Engineer: What is the target, and where is its site?

Analyst: It is the preprotein translocase subunit SecB from Oscillibacter. The site combines a strand edge, neighboring loops and exposed hydrophobic side chains. Everything said here about binding, structures and outcomes alike, is computed rather than measured.

Engineer: The binder is a nanobody, and each chain is numbered sequentially.

Target: MVNVDLVFQKVPELHIKINFNPNEEKNLEIGVNSPFSINYADDNKHYTAILEQRVVSKDDPEQFSIYLKIEGYFDCDEITNDQMKKEVHVQSYYRLFPYAQSLVAQMCVVAGLPPLMIKPIKMSFEDVVITPK

Starting binder: QVQLQESGGGLVQAGGSLRLSCAASGNTSNINSMGWYRQAPGKEREFVASIIGRRLILYADSVKGRFTISRDNAKNTVYLQMNSLKPEDTAVYYCAVGRGGSVYNPDPVDYWGQGTQVTVSS

Folding the sequences together gives this model.
Amino acid sequence: MVNVDLVFQKVPELHIKINFNPNEEKNLEIGVNSPFSINYADDNKHYTAILEQRVVSKDDPEQFSIYLKIEGYFDCDEITNDQMKKEVHVQSYYRLFPYAQSLVAQMCVVAGLPPLMIKPIKMSFEDVVITPK
Amino acid sequence: QVQLQESGGGLVQAGGSLRLSCAASGNTSNINSMGWYRQAPGKEREFVASIIGRRLILYADSVKGRFTISRDNAKNTVYLQMNSLKPEDTAVYYCAVGRGGSVYNPDPVDYWGQGTQVTVSS
């Protein structure tokens, strides 16, 4: 198993909108989407993992939305094949996801909502798509 | 303590419908999330649907368009209308309740029901 090390993380973008229509009592159906990708440095020993958290009311996006982008900066063993990239991808997802989960819950609390704890997917090597570059 | 009473399970043919109910009783003053999970034999318990706070509804992708969650706040009762049922919906369905967090992630669920069996025959 390839070793990875999360060096630090930062949040380039964070946004929450809560603007419920006071004259409506209908429920708002929300959707959750958590895209995850990795950009490797040329030396194959460093990379940036990018995790987004998107929570939207699909019929009424102006009434409720959450967006978070978190970047994790990682060191790893030198990557020499695609299997190692899959190992890096899956490990990095599980290393970074708890930070994003915590931040979304805190954004909700700050905004006066119950904390929303977004569940990570069960990511396997088969879920990893490697784009040649 | 909160007690959860589930009802409405049973056996139904594929394409059929069932409506589940879960009534909460006891110390219910701070319930802010109610929802449903399910567990098929040999599988992990999975999220189905929830109402978070008063107004936010979330569904698992596998049930969108077929299941409808609703809540009677005065009775502290949550309902799951299940339409167009498929054999893969066969599971024990659990009511879930949260006081301070959502029921989207199982770890923040404060109270679970005992479960009600739903069986969908082909």
């Amino acid at each position: 198993m390839v070793n990875v090390d999360l060096v630090f993380q930062k949040v380039p973008e964070l946004h929450i909108k809560i603007n419920f229509n006071p004259n409506e009592e209908k429920n708002l159906e929300i959707g959750v989407n958590s895209p995850f990708s990795i950009n490797y440095a040329d030396d194959n020993k460093h990379y940036t993992a990018i995790l987004e958290q998107r929570v939207v009311s699909k019929d009424d996006p102006e009434q409720f939305s959450i967006y978070l982008k978190i970047e994790g900066y990682f060191d790893c063993d030198e990557i020499t094949n695609d299997q190692m990239k899959k190992e890096v991808h899956v490990q990095s997802y599980y290393r970074l996801f708890p930070y994003a989960q915590s931040l979304v819950a805190q954004m909700c609390v700050v905004a006066g909502l119950p904390p929303l704890m977004i569940k990570p997917i069960k990511m396997s090597f088969e879920d990893v798509v490697i784009t040649p570059k | 303590q909160v007690q959860l009473q589930e009802s409405g399970g049973g056996l139904v043919q594929a394409g059929g419908s069932l409506r589940l109910s879960c009534a909460a009783s006891g110390n219910t003053s701070n319930i802010n999330s109610m929802g449903w999970y399910r567990q098929a034999p040999g599988k992990e318990r999975e999220f189905v649907a929830s109402i978070i706070g008063r107004r936010l509804i979330l569904y698992a992708d596998s049930v969108k368009g077929r299941f409808t969650i609703s809540r009677d706040n005065a009775k502290n009762t949550v309902y799951l209308q299940m339409n167009s049922l498929k054999p893969e919906d066969t599971a024990v369905y659990y009511c879930a309740v949260g006081r301070g967090g959502s029921v989207y992630n199982p770890d923040p669920v404060d109270y679970w029901g005992q479960g009600t069996q739903v069986t969908v025959s082909s």

How does the binder sit?

Analyst: Its CDR2 pairs backbone to backbone with target Leu28 and Ile30, while CDR3 lies along target residues 115 to 119.

Engineer: What do the binder substitutions Gly53Leu and Ile57Thr do in CDR2?

Analyst: The variant comes out ahead in the prediction and becomes the parent sequence. Gly53 only grazes target Pro114, whereas leucine packs against Phe20, Leu113 and Pro114, plausibly filling a hydrophobic gap. Thr57 keeps isoleucine's contact with target Asn27 and its backbone pairing. Binder Arg55 also gains a salt bridge to target Glu24. Neither substitution can take sole credit.

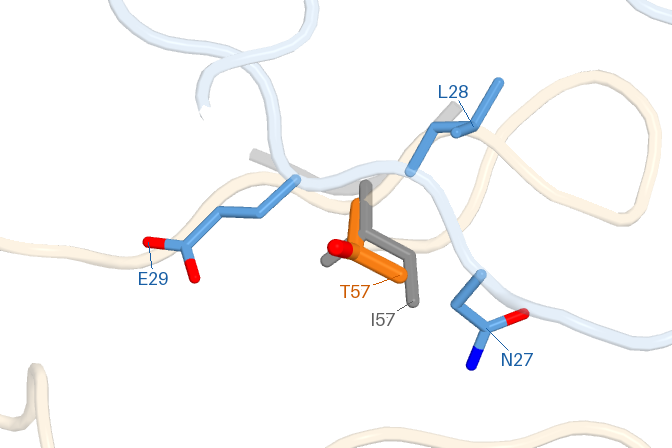
Binder Ile57Thr beside target Asn27, Leu28 and Glu29, with the old side chain gray, the new one orange and target residues blue. Only one of the repeated predictions is pictured each time, with dashes for its possible hydrogen bonds; some don't hold up in repeat predictions, and the text doesn't count them.

Engineer: What about Leu56Val and Tyr59His, also in CDR2?

Analyst: They rank far lower, with no reliable pose. In the parent sequence, Leu56 nestles among target Phe20, Leu28, Ile30 and Phe64, and Tyr59 rests on target Glu29. Valine may be too short for that hydrophobic cluster, though histidine could also contribute.

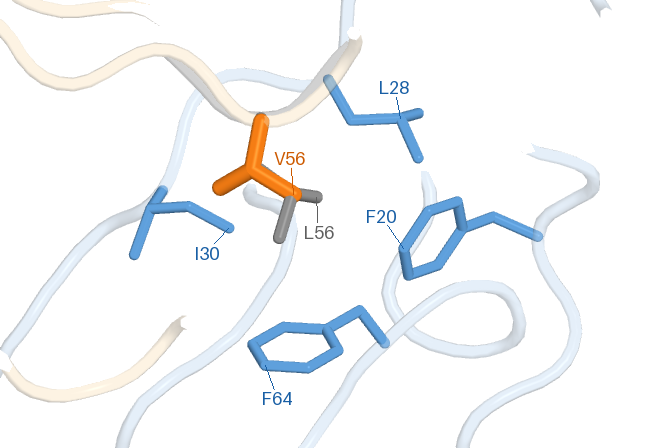
Binder Leu56Val, laid onto the parent pose, with target Phe20, Leu28, Ile30 and Phe64.

Engineer: And Leu56Ile, with Tyr104Arg in CDR3?

Analyst: This pair comes out behind in the prediction. Ile56 keeps target Phe20, Ile30 and Phe64 but loses Leu28, suggesting that branching nearer the backbone fits less well. Arg104 gives up tyrosine's packing on target Met117, while still touching Lys119 and hydrogen-bonding to its backbone. New backbone bonds elsewhere in CDR3 apparently do not compensate.

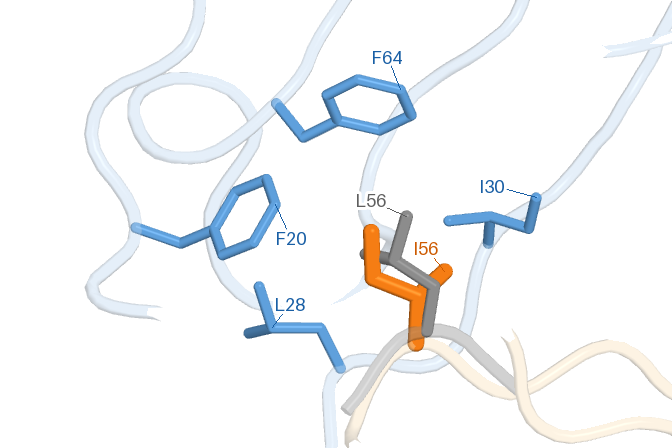
Binder Leu56Ile among target Phe20, Leu28, Ile30 and Phe64.

Engineer: How do Ile51Arg, Arg55Leu and Leu58Met fare in CDR2?

Analyst: They fall far behind, and the prediction settles on no pose. Ile51 only brushes target Asn27, and Leu58 packs on Ile30. Arg55 does much more, hydrogen-bonding to the backbone of target Asn21 and Lys26 and pairing with Glu24. Leucine's side chain can do neither, a plausible cause among three changes.

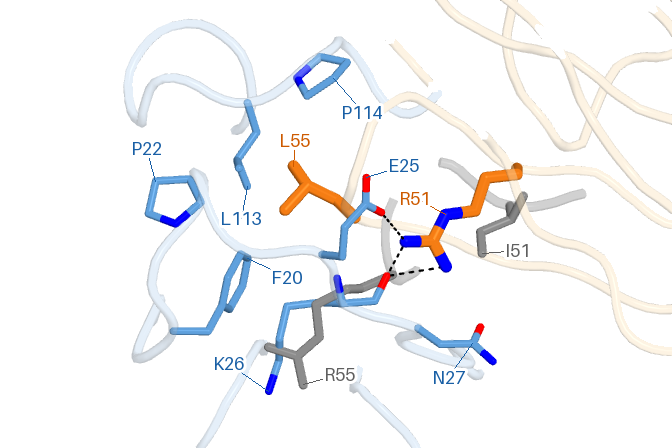
Binder Arg55Leu and Ile51Arg, with target residues including Phe20, Pro22, Lys26 and Asn27.

Engineer: What happens with Arg55Asn and, in CDR3, Gly101Ser?

Analyst: The variant ranks far lower, without a dependable pose. Asparagine can donate hydrogen bonds but lacks arginine's reach and charge, so it probably cannot span the target loop around Glu24. Gly101 scarcely meets target Pro114, and serine's share is unclear.

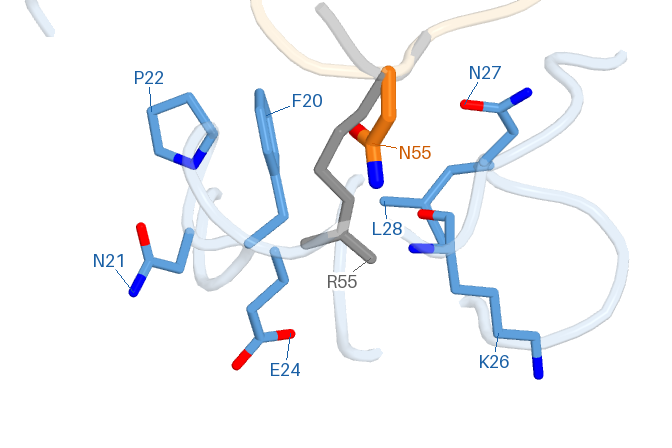
Binder Arg55Asn, laid onto the parent pose, near target Asn21, Pro22, Glu24 and Lys26.

Engineer: Take Arg55Trp with Leu56Ser.

Analyst: Together they come out far behind, with no trustworthy placement. Tryptophan cannot form arginine's salt bridge to target Glu24, and small, polar serine would leave target Phe20, Leu28, Ile30 and Phe64 poorly covered. Either loss might be enough.

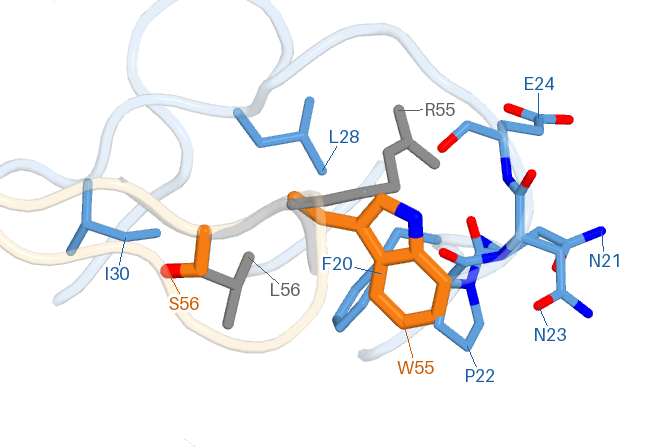
Binder Arg55Trp and Leu56Ser, laid onto the parent pose, near target Phe20, Glu24, Leu28 and Ile30.

Engineer: What about Arg55Lys, with Gly101Val and Pro106Asn in CDR3?

Analyst: That combination ranks lower, though it holds a pose. Lys55 still hydrogen-bonds to the target loop's backbone but loses the Glu24 salt bridge and the packing on Pro22. Val101 gains packing on target Leu116 and a backbone bond to Met117, while Asn106 loses proline's faint touch on Lys119. A long, positive side chain seems to suit position 55, with arginine's broad tip perhaps fitting best.

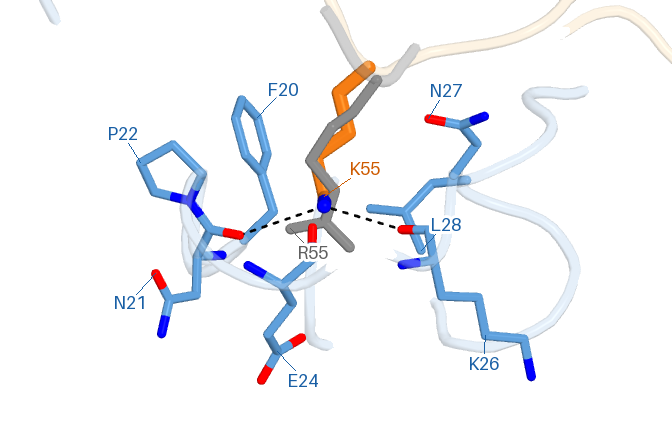
Binder Arg55Lys beside target Asn21, Pro22, Glu24 and Lys26.

Engineer: How about Ile52Leu and Leu58Phe in CDR2, plus Pro108Ala in CDR3?

Analyst: These come out ahead in the prediction, and all three enter the parent sequence. Leu58 reaches only target Ile30, but phenylalanine covers Ile30, Val32 and Leu116, linking the strand to the other hydrophobic stretch. Binder residue 52 shifts from target Leu116 to Pro114, and residue 108 has no lasting contact either way. The ring's wider coverage is a likely explanation, although it is not isolated.

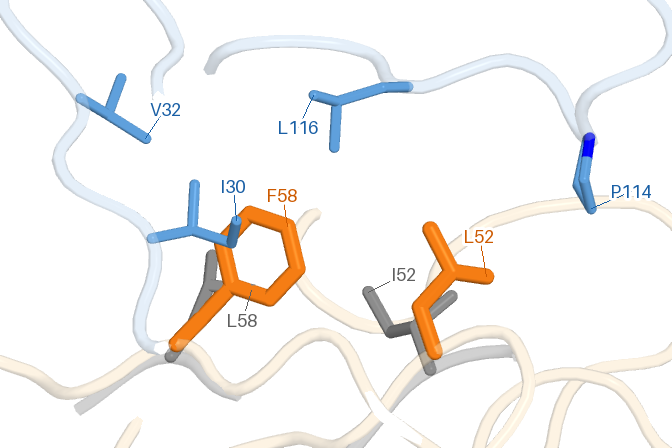
Binder Leu58Phe and Ile52Leu with target Ile30, Val32, Pro114 and Leu116.

Engineer: What do Thr57Ile and Phe58Ile do?

Analyst: They rank far lower. Ile58 retains only target Ile30, giving up the ring's contacts with Val32 and Leu116. Ile57 preserves the strand pairing but loses an additional hydrogen bond that threonine makes here to the backbone of target Leu28. Both losses could matter.

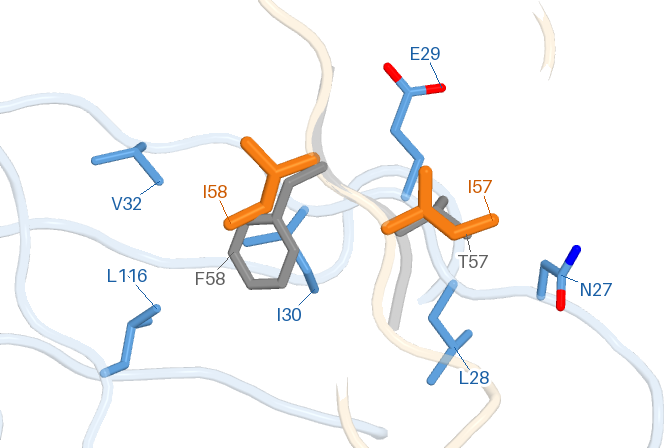
Binder Thr57Ile and Phe58Ile along target Asn27 to Ile30, Val32 and Leu116.

Engineer: And Ser33Thr in CDR1, with Asn105Asp in CDR3?

Analyst: The prediction puts them about level, so the parent sequence stays. Neither residue at binder position 33 contacts the target consistently. Asp105 loses asparagine's packing and hydrogen bond with target Met117, as expected when a donor amide gives way to a carboxylate. That contact appears dispensable, or is offset by small shifts elsewhere.

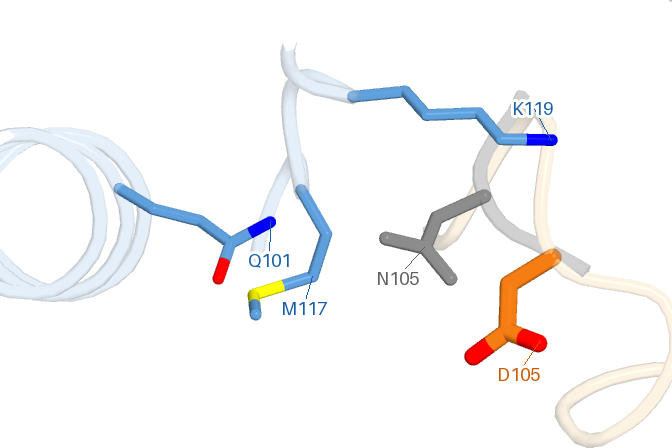
Binder Asn105Asp near target Gln101, Met117 and Lys119.

Engineer: What about Gly100Ser, Ser102Asp and Tyr104Asn, all in CDR3?

Analyst: The ranking is essentially unchanged, and none is kept. Ser100, like glycine, skims target Pro114 and Pro115. Asp102 keeps serine's packing on target Leu116 but loses its backbone bond to Pro115. Asn104 trades tyrosine's packing on Leu116 for a hydrogen bond to target Lys119. This stretch seems tolerant of small polar residues.

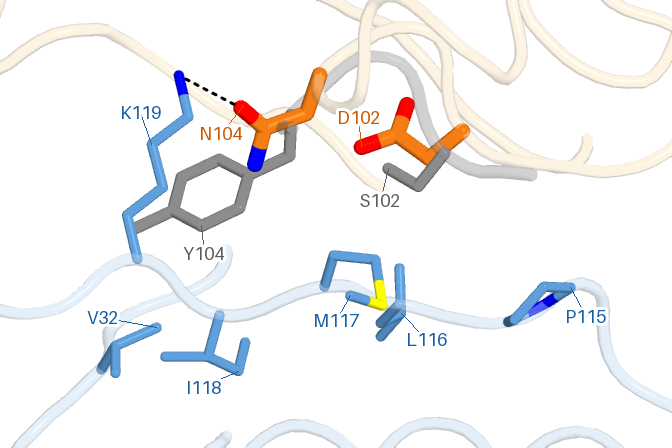
Binder Tyr104Asn and Ser102Asp beside target Pro115 to Lys119.

Engineer: How do Leu52Phe and Ser102Arg fare?

Analyst: The variant lands far behind, with no convincing pose. In the parent sequence, Leu52 rests on target Pro114, and Ser102 lies against Pro115 and Leu116. Both replacements are bulkier, so crowding is possible, as is a poor match between arginine's charge and this nonpolar surface.

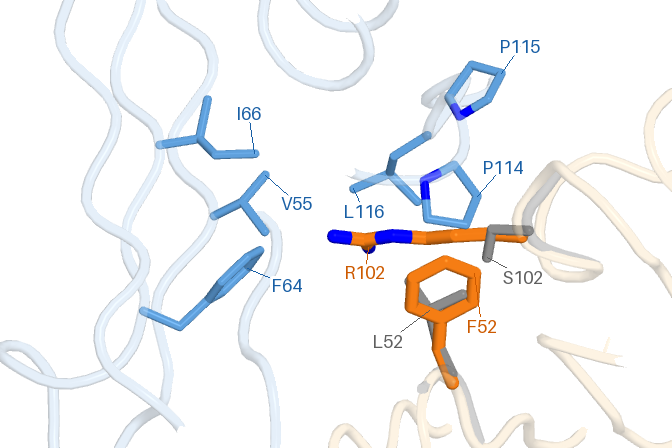
Binder Ser102Arg and Leu52Phe, laid onto the parent pose, near target Phe64, Pro114, Pro115 and Leu116.

Engineer: Consider Leu52Thr, Leu56Phe and Gly100Pro.

Analyst: These rank far lower and leave the pose unresolved. Threonine offers target Pro114 less hydrophobic surface, phenylalanine may overfill leucine's place beside target Phe20 and Phe64, and proline restricts a flexible point in CDR3. Their effects cannot be separated.

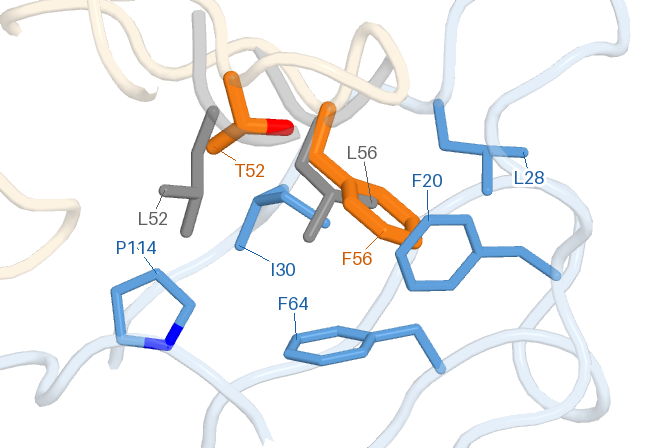
Binder Leu56Phe and Leu52Thr, laid onto the parent pose, with target Phe20, Leu28, Ile30, Phe64 and Pro114.

Engineer: What about Asn30Ser in CDR1 and Val109Leu in CDR3?

Analyst: This pair ranks higher and joins the parent sequence. Neither position holds a steady target contact before or after. Elsewhere, binder Ser102 gains packing on target Met117 and Tyr104 on Lys119, while others lapse, including binder Leu52 on target Pro114. The contacts do not explain the gain.

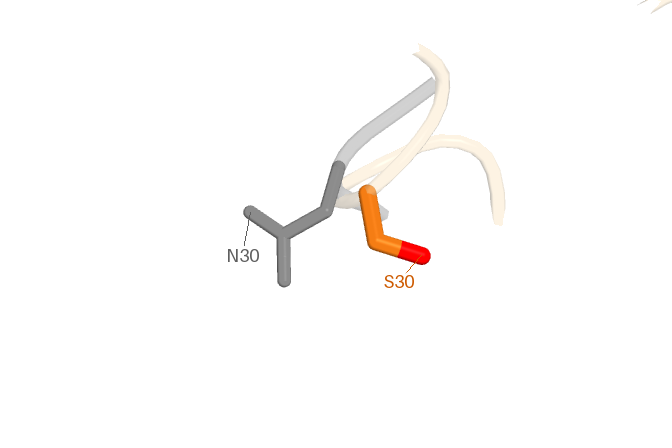
Binder Asn30Ser, with no target residue close enough to be drawn.

Engineer: And Leu53Ile with Thr57Ile?

Analyst: They come out behind in the prediction. Ile53 keeps leucine's contacts with target Phe20 and Pro114 and adds Pro22 and Leu113. Ile57 keeps the strand pairing and adds packing on target Leu28. Extra contact does not account for a drop, but both variants restoring Ile57 rank lower, hinting that polar threonine suits this strand edge.

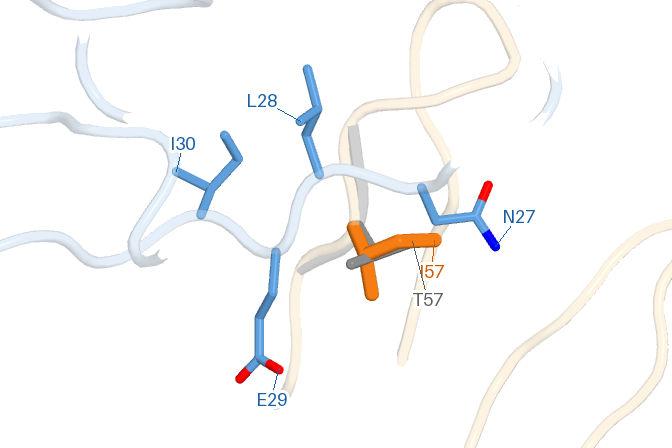
Binder Thr57Ile beside target Asn27, Leu28, Glu29 and Ile30.

Engineer: Which design is best overall?

Analyst: The one carrying Asn30Ser, Ile52Leu, Gly53Leu, Ile57Thr, Leu58Phe, Pro108Ala and Val109Leu. It ranks far higher than the start, with a confidently predicted interface.

Its sequence: QVQLQESGGGLVQAGGSLRLSCAASGNTSSINSMGWYRQAPGKEREFVASILLRRLTFYADSVKGRFTISRDNAKNTVYLQMNSLKPEDTAVYYCAVGRGGSVYNPDALDYWGQGTQVTVSS

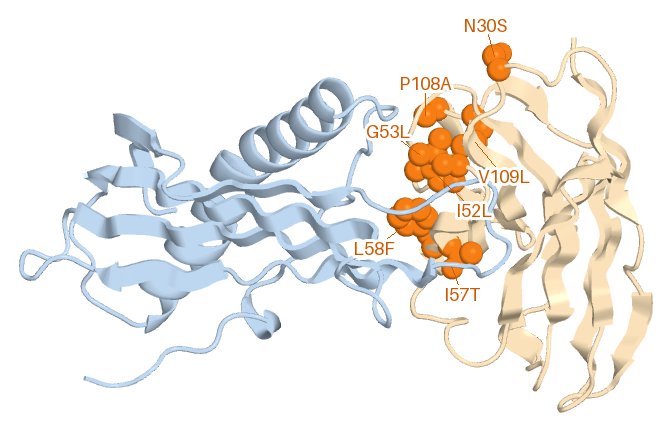
The whole final complex, with the target pale blue, the binder pale orange and side chains that differ from the start as orange spheres.

Engineer: What does this target want from a binder?

Analyst: The predictions favor an interface carried by CDR2, paired with the backbone of target Leu28 and Ile30. They favor binder Arg55 reaching the target's Asn21 to Lys26 loop, and Leu56 fitting among target Phe20, Leu28, Ile30 and Phe64. Around that core, they prefer leucine at binder position 53 against target Phe20 and Pro114, threonine at 57, and an aromatic ring at 58 spanning target Ile30 and Leu116. CDR3 appears more forgiving of small polar residues.

They disfavor removing the long, positive side chain at 55, reshaping Leu56, and adding bulk at 52 and 102 together. Since every variant combines substitutions, each single-position preference remains an inference.